Q: The target is the GpW protein: MTIEKLKAQLDALRAARYSGMLTVKAGDKWLTYKSDAELQAALQDLEREIANAEGRRPARRIRVYASKGL

The starting binder is a nanobody, numbered sequentially along its chain: QVQLQESGGGLVQPGGSLRLSCAASGRIRGIRSASWFRQAPGKEREFVATAVWALELTFYADSVQGRFTVSRDNAKNTVYLQMNSLKPEDTAVYYCAIYIQLTDGSRQQYWGQGTQVTVSS

Modelled complex:
């Protein structure tokens, strides 16, 4: 599955959530969540991984941050 | 605090297999999702694979689809990349990126230092 197909999957899941559904199709599977909060958390995981796949993680160069009590 | 230990790389002949591991230790409640990336010399880092476990979704770059598999062992807080039917073009440094829920309830992403995989006859 490409990044564009992954984004399309996210959009479909968001639409299902907006309609108040707790049973949604993810890939080839039907999944049932116990609450909207659980479905939202799952969608947030997907959103984060899409952003990660798009290469939004440069090297960390926060020496001042690390010396601030880390 | 979380520490990542990557392992499983090395030199292998074309057609061979390797399994990369990315083990997390520390104040970890669980692994929510993970991705693998690779970077060959002189090239940009590219996406390889991801798993989002709460959605039971796995996604692969077209170049590795059907040959690579992402999995996890929750008891060991470890993510794996099984690489089969390896080709010279798979030669790269491989990085894991793991999204973890910490024991304090917060969620953070951690990157491995990179593991060299070399596929050569």
């Amino acid at each position: 599955m490409t990044i564009e197909k992954l984004k399309a999957q996210l959009d479909a899941l968001r639409a299902a959530r907006y309609s108040g559904m707790l049973t949604v199709k993810a890939g080839d599977k039907w999944l049932t969540y116990k609450s909207d909060a659980e479905l939202q958390a799952a969608l947030q995981d997907l959103e984060r991984e899409i952003a990660n796949a798009e290469g939004r993680r440069p090297a960390r160069r926060i020496r001042v941050y690390a010396s601030k009590g880390l | 605090q979380v520490q990542l230990q990557e392992s499983g790389g090395g030199l292998v002949q074309p057609g061979g297999s390797l399994r990369l591991s990315c083990a997390a230790s520390g104040r970890i409640r669980g692994i929510r999702s993970a991705s693998w990336f690779r970077q060959a010399p002189g090239k940009e880092r590219e996406f390889v694979a991801t798993a989002v476990w709460a959605l039971e979704l796995t996604f692969y770059a077209d170049s590795v689809q059907g040959r690579f598999t992402v999995s996890r062992d929750n008891a060991k807080n470890t993510v794996y990349l099984q690489m089969n039917s390896l080709k010279p073009e798979d030669t790269a440094v491989y990085y894991c990126a793991i999204y973890i829920q910490l024991t304090d309830g917060s969620r953070q992403q951690y990157w491995g230092q990179g593991t060299q995989v070399t596929v050569s006859s």

Where do they meet?

A: Mainly on the target's helices, where hydrophobic L6, L13 and L46 lie near charged D45, R48 and E49, with strand residues K29 and L31 also involved. All structures and binding effects here come from computer prediction, not experiment.

Q: What do the binder substitutions L55P and Y99D do?

A: The variant is predicted to bind far more weakly, with no reliable pose. In the parent sequence, CDR2's L55 packs against target L13, A42 and L46, and CDR3's Y99 against target D45 and R48. Proline may distort the loop, while aspartate may repel D45.

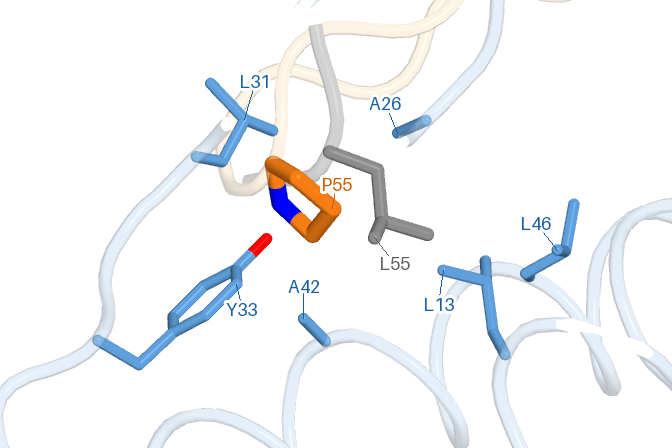
L55P is overlaid on the parent pose, with the old side chain gray, the new one orange and target residues, including L13, A42 and L46, blue. In every panel, a dashed line is a polar contact in that particular model; the description keeps to bonds found in a majority of the models.

Q: How about G30S in CDR1 and T103L in CDR3?

A: Predicted binding is about the same. Neither position holds a steady target contact before or after. Hydrogen bonds appear from binder R107 to the target's A41 backbone and from binder Q109 to target N52, without evident benefit, so the parent sequence stays.

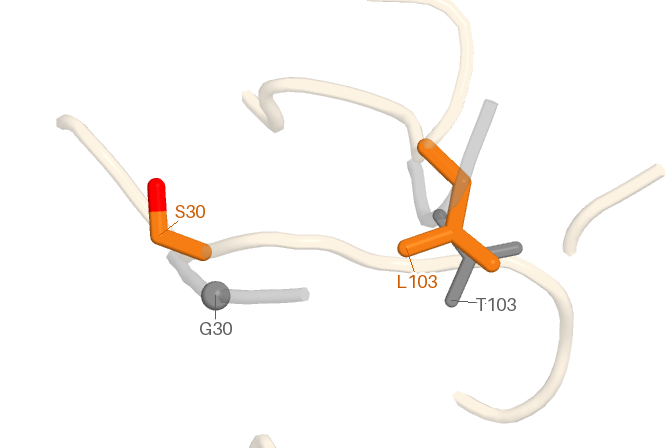
G30S and T103L are shown with no target residue close enough to draw.

Q: And R32W with R107Q?

A: Much weaker binding is predicted, and the placement becomes uncertain. CDR1's R32 forms a salt bridge with target D45 that tryptophan cannot replace. Binder R107 only grazes target A41 and Q44, so the lost bridge is the likelier cause.

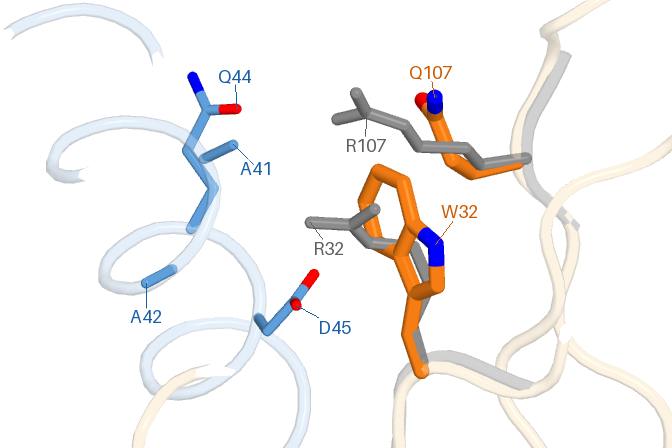
R32W and R107Q are overlaid on the parent pose near target A41, Q44 and D45.

Q: What follows from Y99E and Q109Y in CDR3?

A: This step is predicted to bind far more weakly, without a dependable pose. Glutamate replaces a ring resting on target D45 and R48 with a charge that may repel D45. Tyrosine adds bulk where binder Q109 only brushes target R48 and N52.

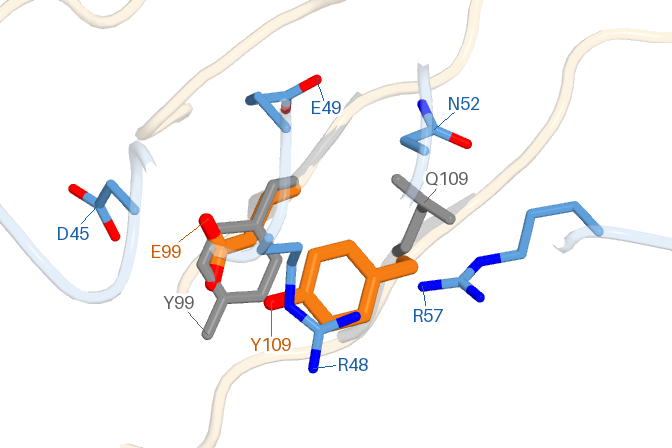
Y99E and Q109Y are overlaid on the parent pose near target D45, R48 and N52.

Q: What about S35F with R107F?

A: Modelled binding is much weaker, and no clear pose emerges. CDR1's S35 hydrogen-bonds to target E49, which phenylalanine cannot do, and the ring may crowd the interface. Binder R107 has little contact to lose.

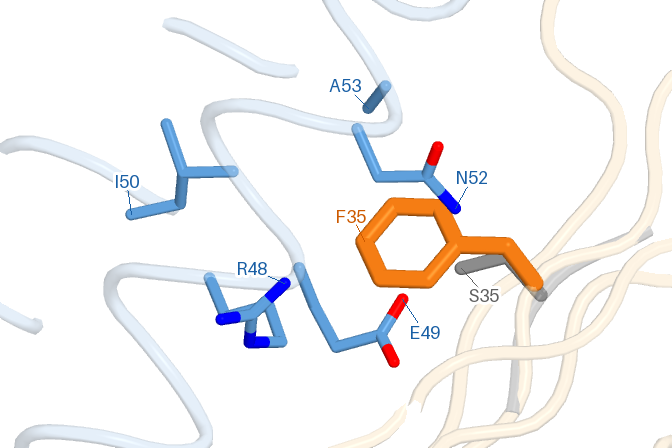
S35F is overlaid on the parent pose near target E49, N52 and A53.

Q: And S33G with F59L?

A: The pair is expected to bind far more weakly, its position unresolved. Glycine removes the hydroxyl linking binder S33 to target E49. Leucine may cover target M1 and L6 less well than CDR2's F59 does.

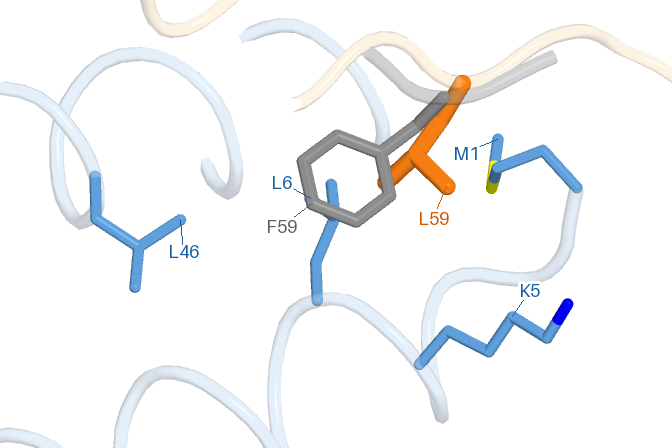
F59L is shown with target M1, K5, L6 and L46.

Q: How do L57D and F59A in CDR2 fare?

A: Predicted binding weakens sharply, leaving no trustworthy pose. Binder L57 rests against target A26, and F59 against target M1 and L6. A charge and a lone methyl group probably suit these nonpolar partners poorly.

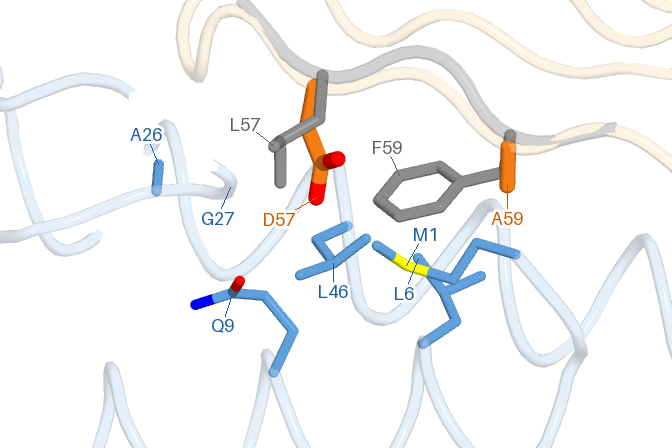
L57D and F59A are overlaid on the parent pose near target M1, L6 and A26.

Q: What if S33M accompanies F59L?

A: That design is predicted to bind far more weakly and cannot be placed reliably. Methionine cannot reproduce serine's hydrogen bond to target E49. Both steps with F59L also remove that bond, so neither isolates the effect of leucine.

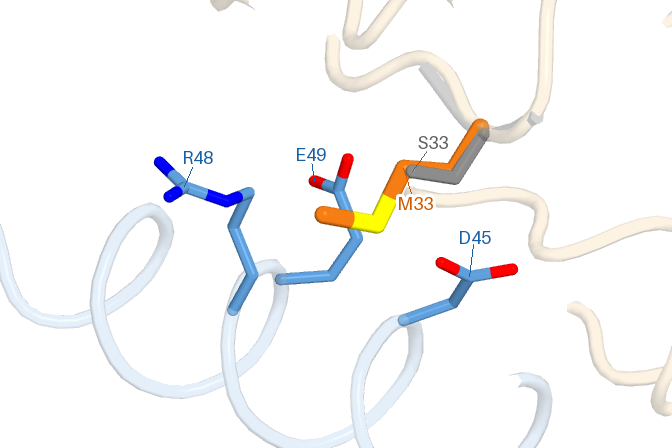
S33M is overlaid on the parent pose near target D45, R48 and E49.

Q: What about F59W with Q109E?

A: This variant is predicted to bind more tightly and becomes the parent sequence. Binder W59 keeps target L6, and its larger ring reaches L46 and E49 instead of M1. Binder E109 turns glancing contacts into a salt bridge with target R48 and a hydrogen bond to N52, despite the like charge of target E49 nearby.

Elsewhere, binder L57 gains contact with target L46, while framework F37 loses target A53. Broader packing, charge pairing or both could explain the gain.

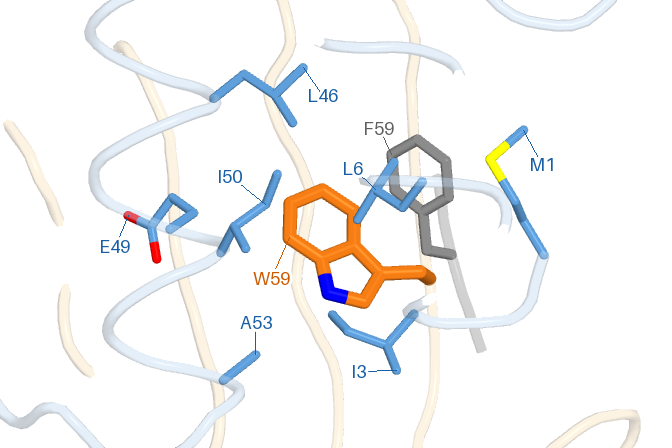
F59W is shown with target residues including L6, L46 and E49.

Q: And R32K with E56S?

A: The prediction is far weaker binding, with no settled pose. Binder E56 pairs with target K29 and packs against L31, and serine gives up that salt bridge. Lysine keeps binder R32's charge but may meet target D45 less well.

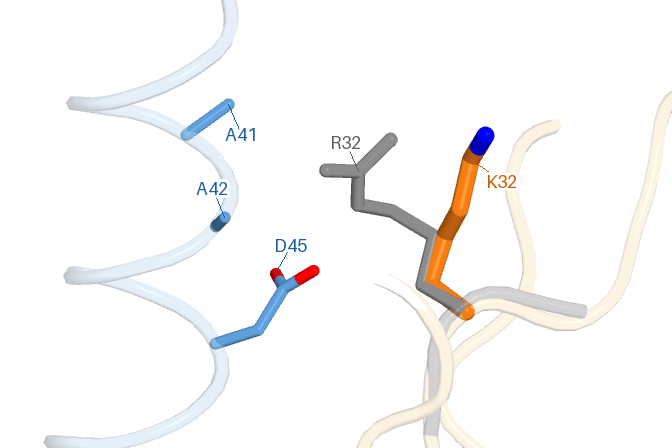
R32K is overlaid on the parent pose near target A41, A42 and D45.

Q: What do V52L and R107K do?

A: Tighter binding is predicted, and both join the parent sequence. CDR2's L52 touches target D45, L46 and E49 as valine does, perhaps filling the space better. CDR3's K107 forms a salt bridge with target D45, whereas arginine only skims A41 and Q44.

The pose also shifts. Framework F37 and F47 now lean on target R56, while binder S35 loses its hydrogen bond to target E49, and binder R45 and F47 leave target R57 and A53, respectively. Neither substitution can take sole credit.

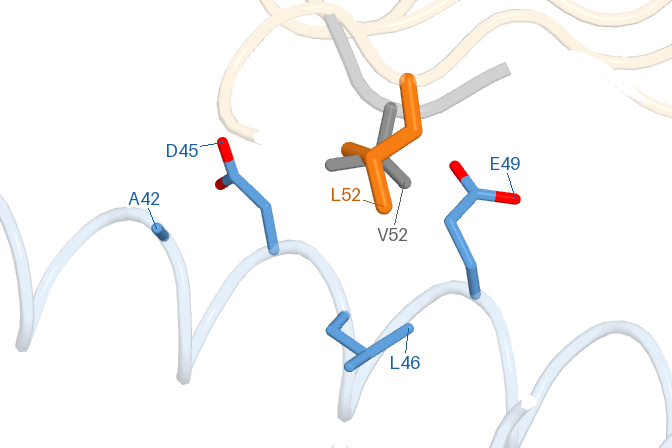
V52L is shown with target A42, D45, L46 and E49.

Q: How about S33E with Y99L?

A: This step is predicted to bind much more weakly than the new parent sequence, with an uncertain pose. Glutamate likely repels target E49, serine's hydrogen-bond partner, and leucine removes the ring lying against target R48.

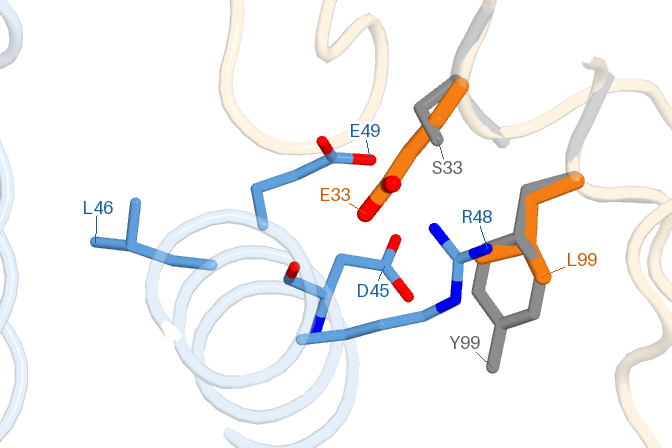
S33E and Y99L are overlaid on the parent pose near target D45, R48 and E49.

Q: And A54S with Y99L?

A: Computed binding is again far weaker, without a clear placement. CDR2's A54 packs against target A42, and its backbone hydrogen-bonds to target Y33. Serine could keep that bond, so suspicion falls on the shared Y99L, though it never appears alone.

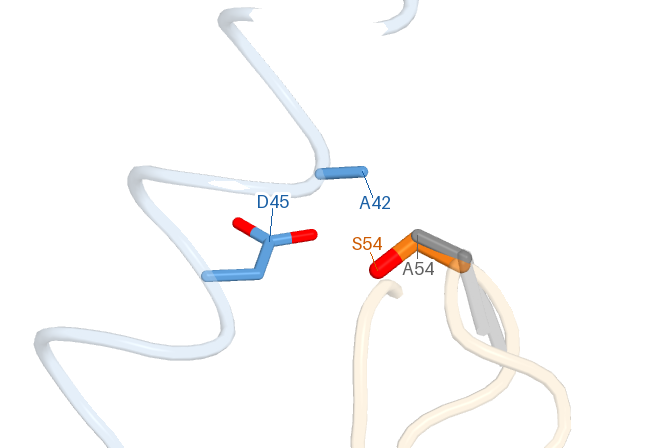
A54S is overlaid on the parent pose near target A42 and D45.

Q: What happens with A54M and L57V?

A: The variant is predicted to bind far more weakly. Binder M54 keeps alanine's contacts and adds target E38. Binder V57 packs against target M1, which leucine only brushes, while binder L55 loses target A42. These modest changes do not explain so large a drop.

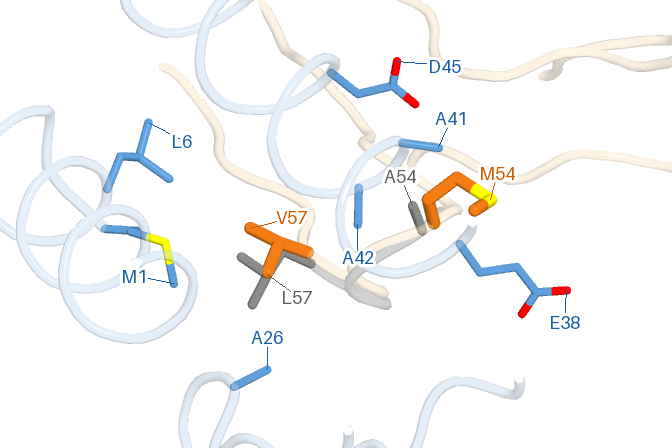
A54M and L57V are shown with target residues including M1, E38 and A42.

Q: What about L52W with L57G?

A: Much weaker binding is expected, and no reliable pose remains. Tryptophan may be too large for leucine's place against target D45, L46 and E49. Binder L57 makes only light contact, but glycine could loosen CDR2.

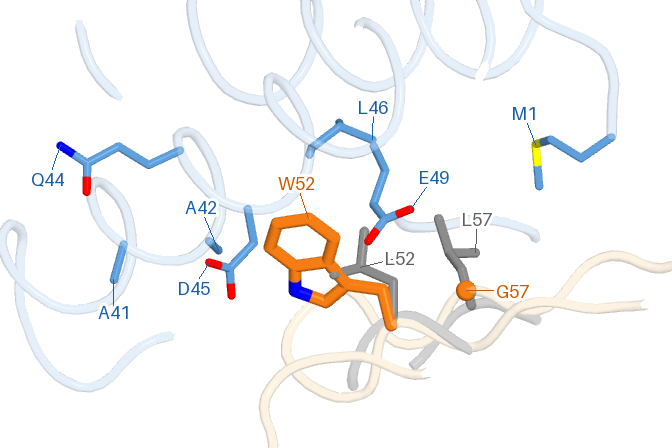
L52W and L57G are overlaid on the parent pose near target M1, D45, L46 and E49.

Q: And L52S with Y99N?

A: The pair is modelled to bind far more weakly, with no convincing placement. Smaller polar side chains probably sacrifice both leucine's packing around target L46 and tyrosine's against target R48.

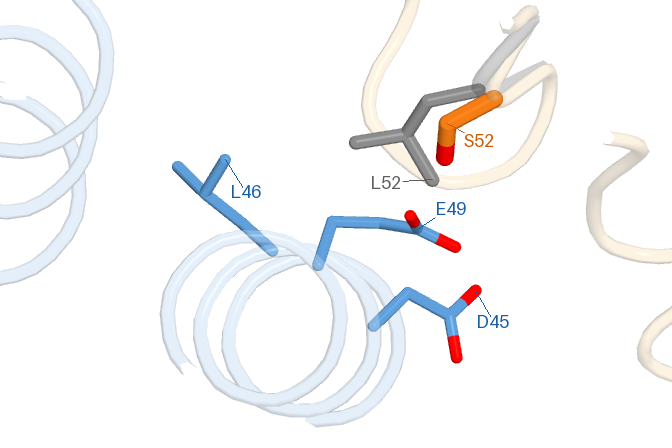
L52S is overlaid on the parent pose near target D45, L46 and E49.

Q: How do S35D and E109V fare?

A: Predicted binding is far weaker, and the pose is unresolved. Valine cannot keep binder E109's salt bridge to target R48. Binder S35 now only grazes target E49, but aspartate there may bring like charges together.

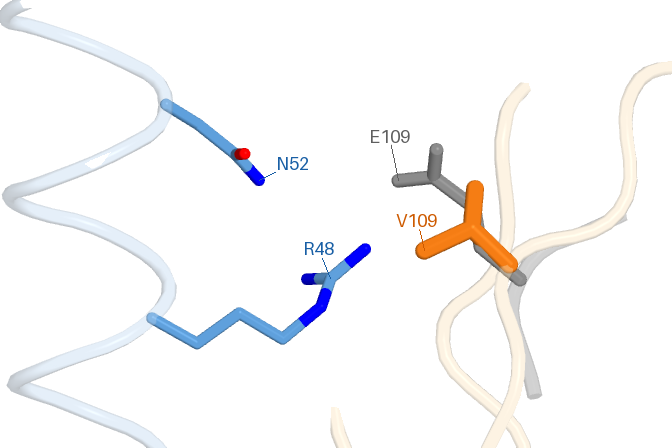
E109V is overlaid on the parent pose near target R48 and N52.

Q: What about L55W with Y99V?

A: This design is predicted to bind much more weakly, lacking a dependable pose. Binder L55 nestles among target Q9, L13, A26, A42 and L46, where tryptophan may not fit. Valine probably cannot cover target R48 as tyrosine does.

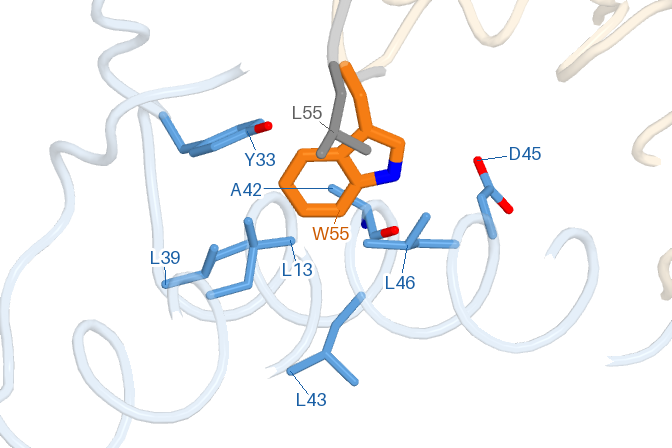
L55W is overlaid on the parent pose near target L13, A42 and L46.

Q: Which design comes out best overall?

A: The one carrying V52L, F59W, R107K and Q109E is predicted to bind more tightly than the start, with moderate confidence in its interface. Its sequence is: QVQLQESGGGLVQPGGSLRLSCAASGRIRGIRSASWFRQAPGKEREFVATALWALELTWYADSVQGRFTVSRDNAKNTVYLQMNSLKPEDTAVYYCAIYIQLTDGSKQEYWGQGTQVTVSS

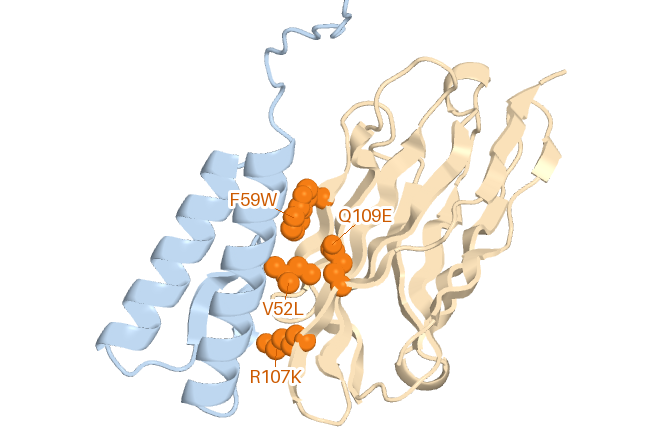
The final complex shows the target in pale blue and the binder in pale orange, with side chains that differ from the start as orange spheres.

Q: What does this target want from a binder?

A: The predictions favor fitted hydrophobic packing from CDR2: leucines at 52 and 55 around target L46, tryptophan at 59 against target M1, L6 and E49, and a small alanine at 54 beside target A42. Around that, they favor complementary charges, with binder R32 and K107 at target D45, binder E56 at target K29, and binder E109 at target R48. Binder S33 offers a hydroxyl to target E49, while aromatic binder Y99 covers target R48, and framework F37 and F47 meet target R56.

They disfavor acidic side chains at binder 33, 35 and 99, bulky rings at 35, 52 and 55, a smaller residue at 59, replacing Y99, and removing salt bridges. Because the substitutions all come in pairs, each single-position preference remains an inference.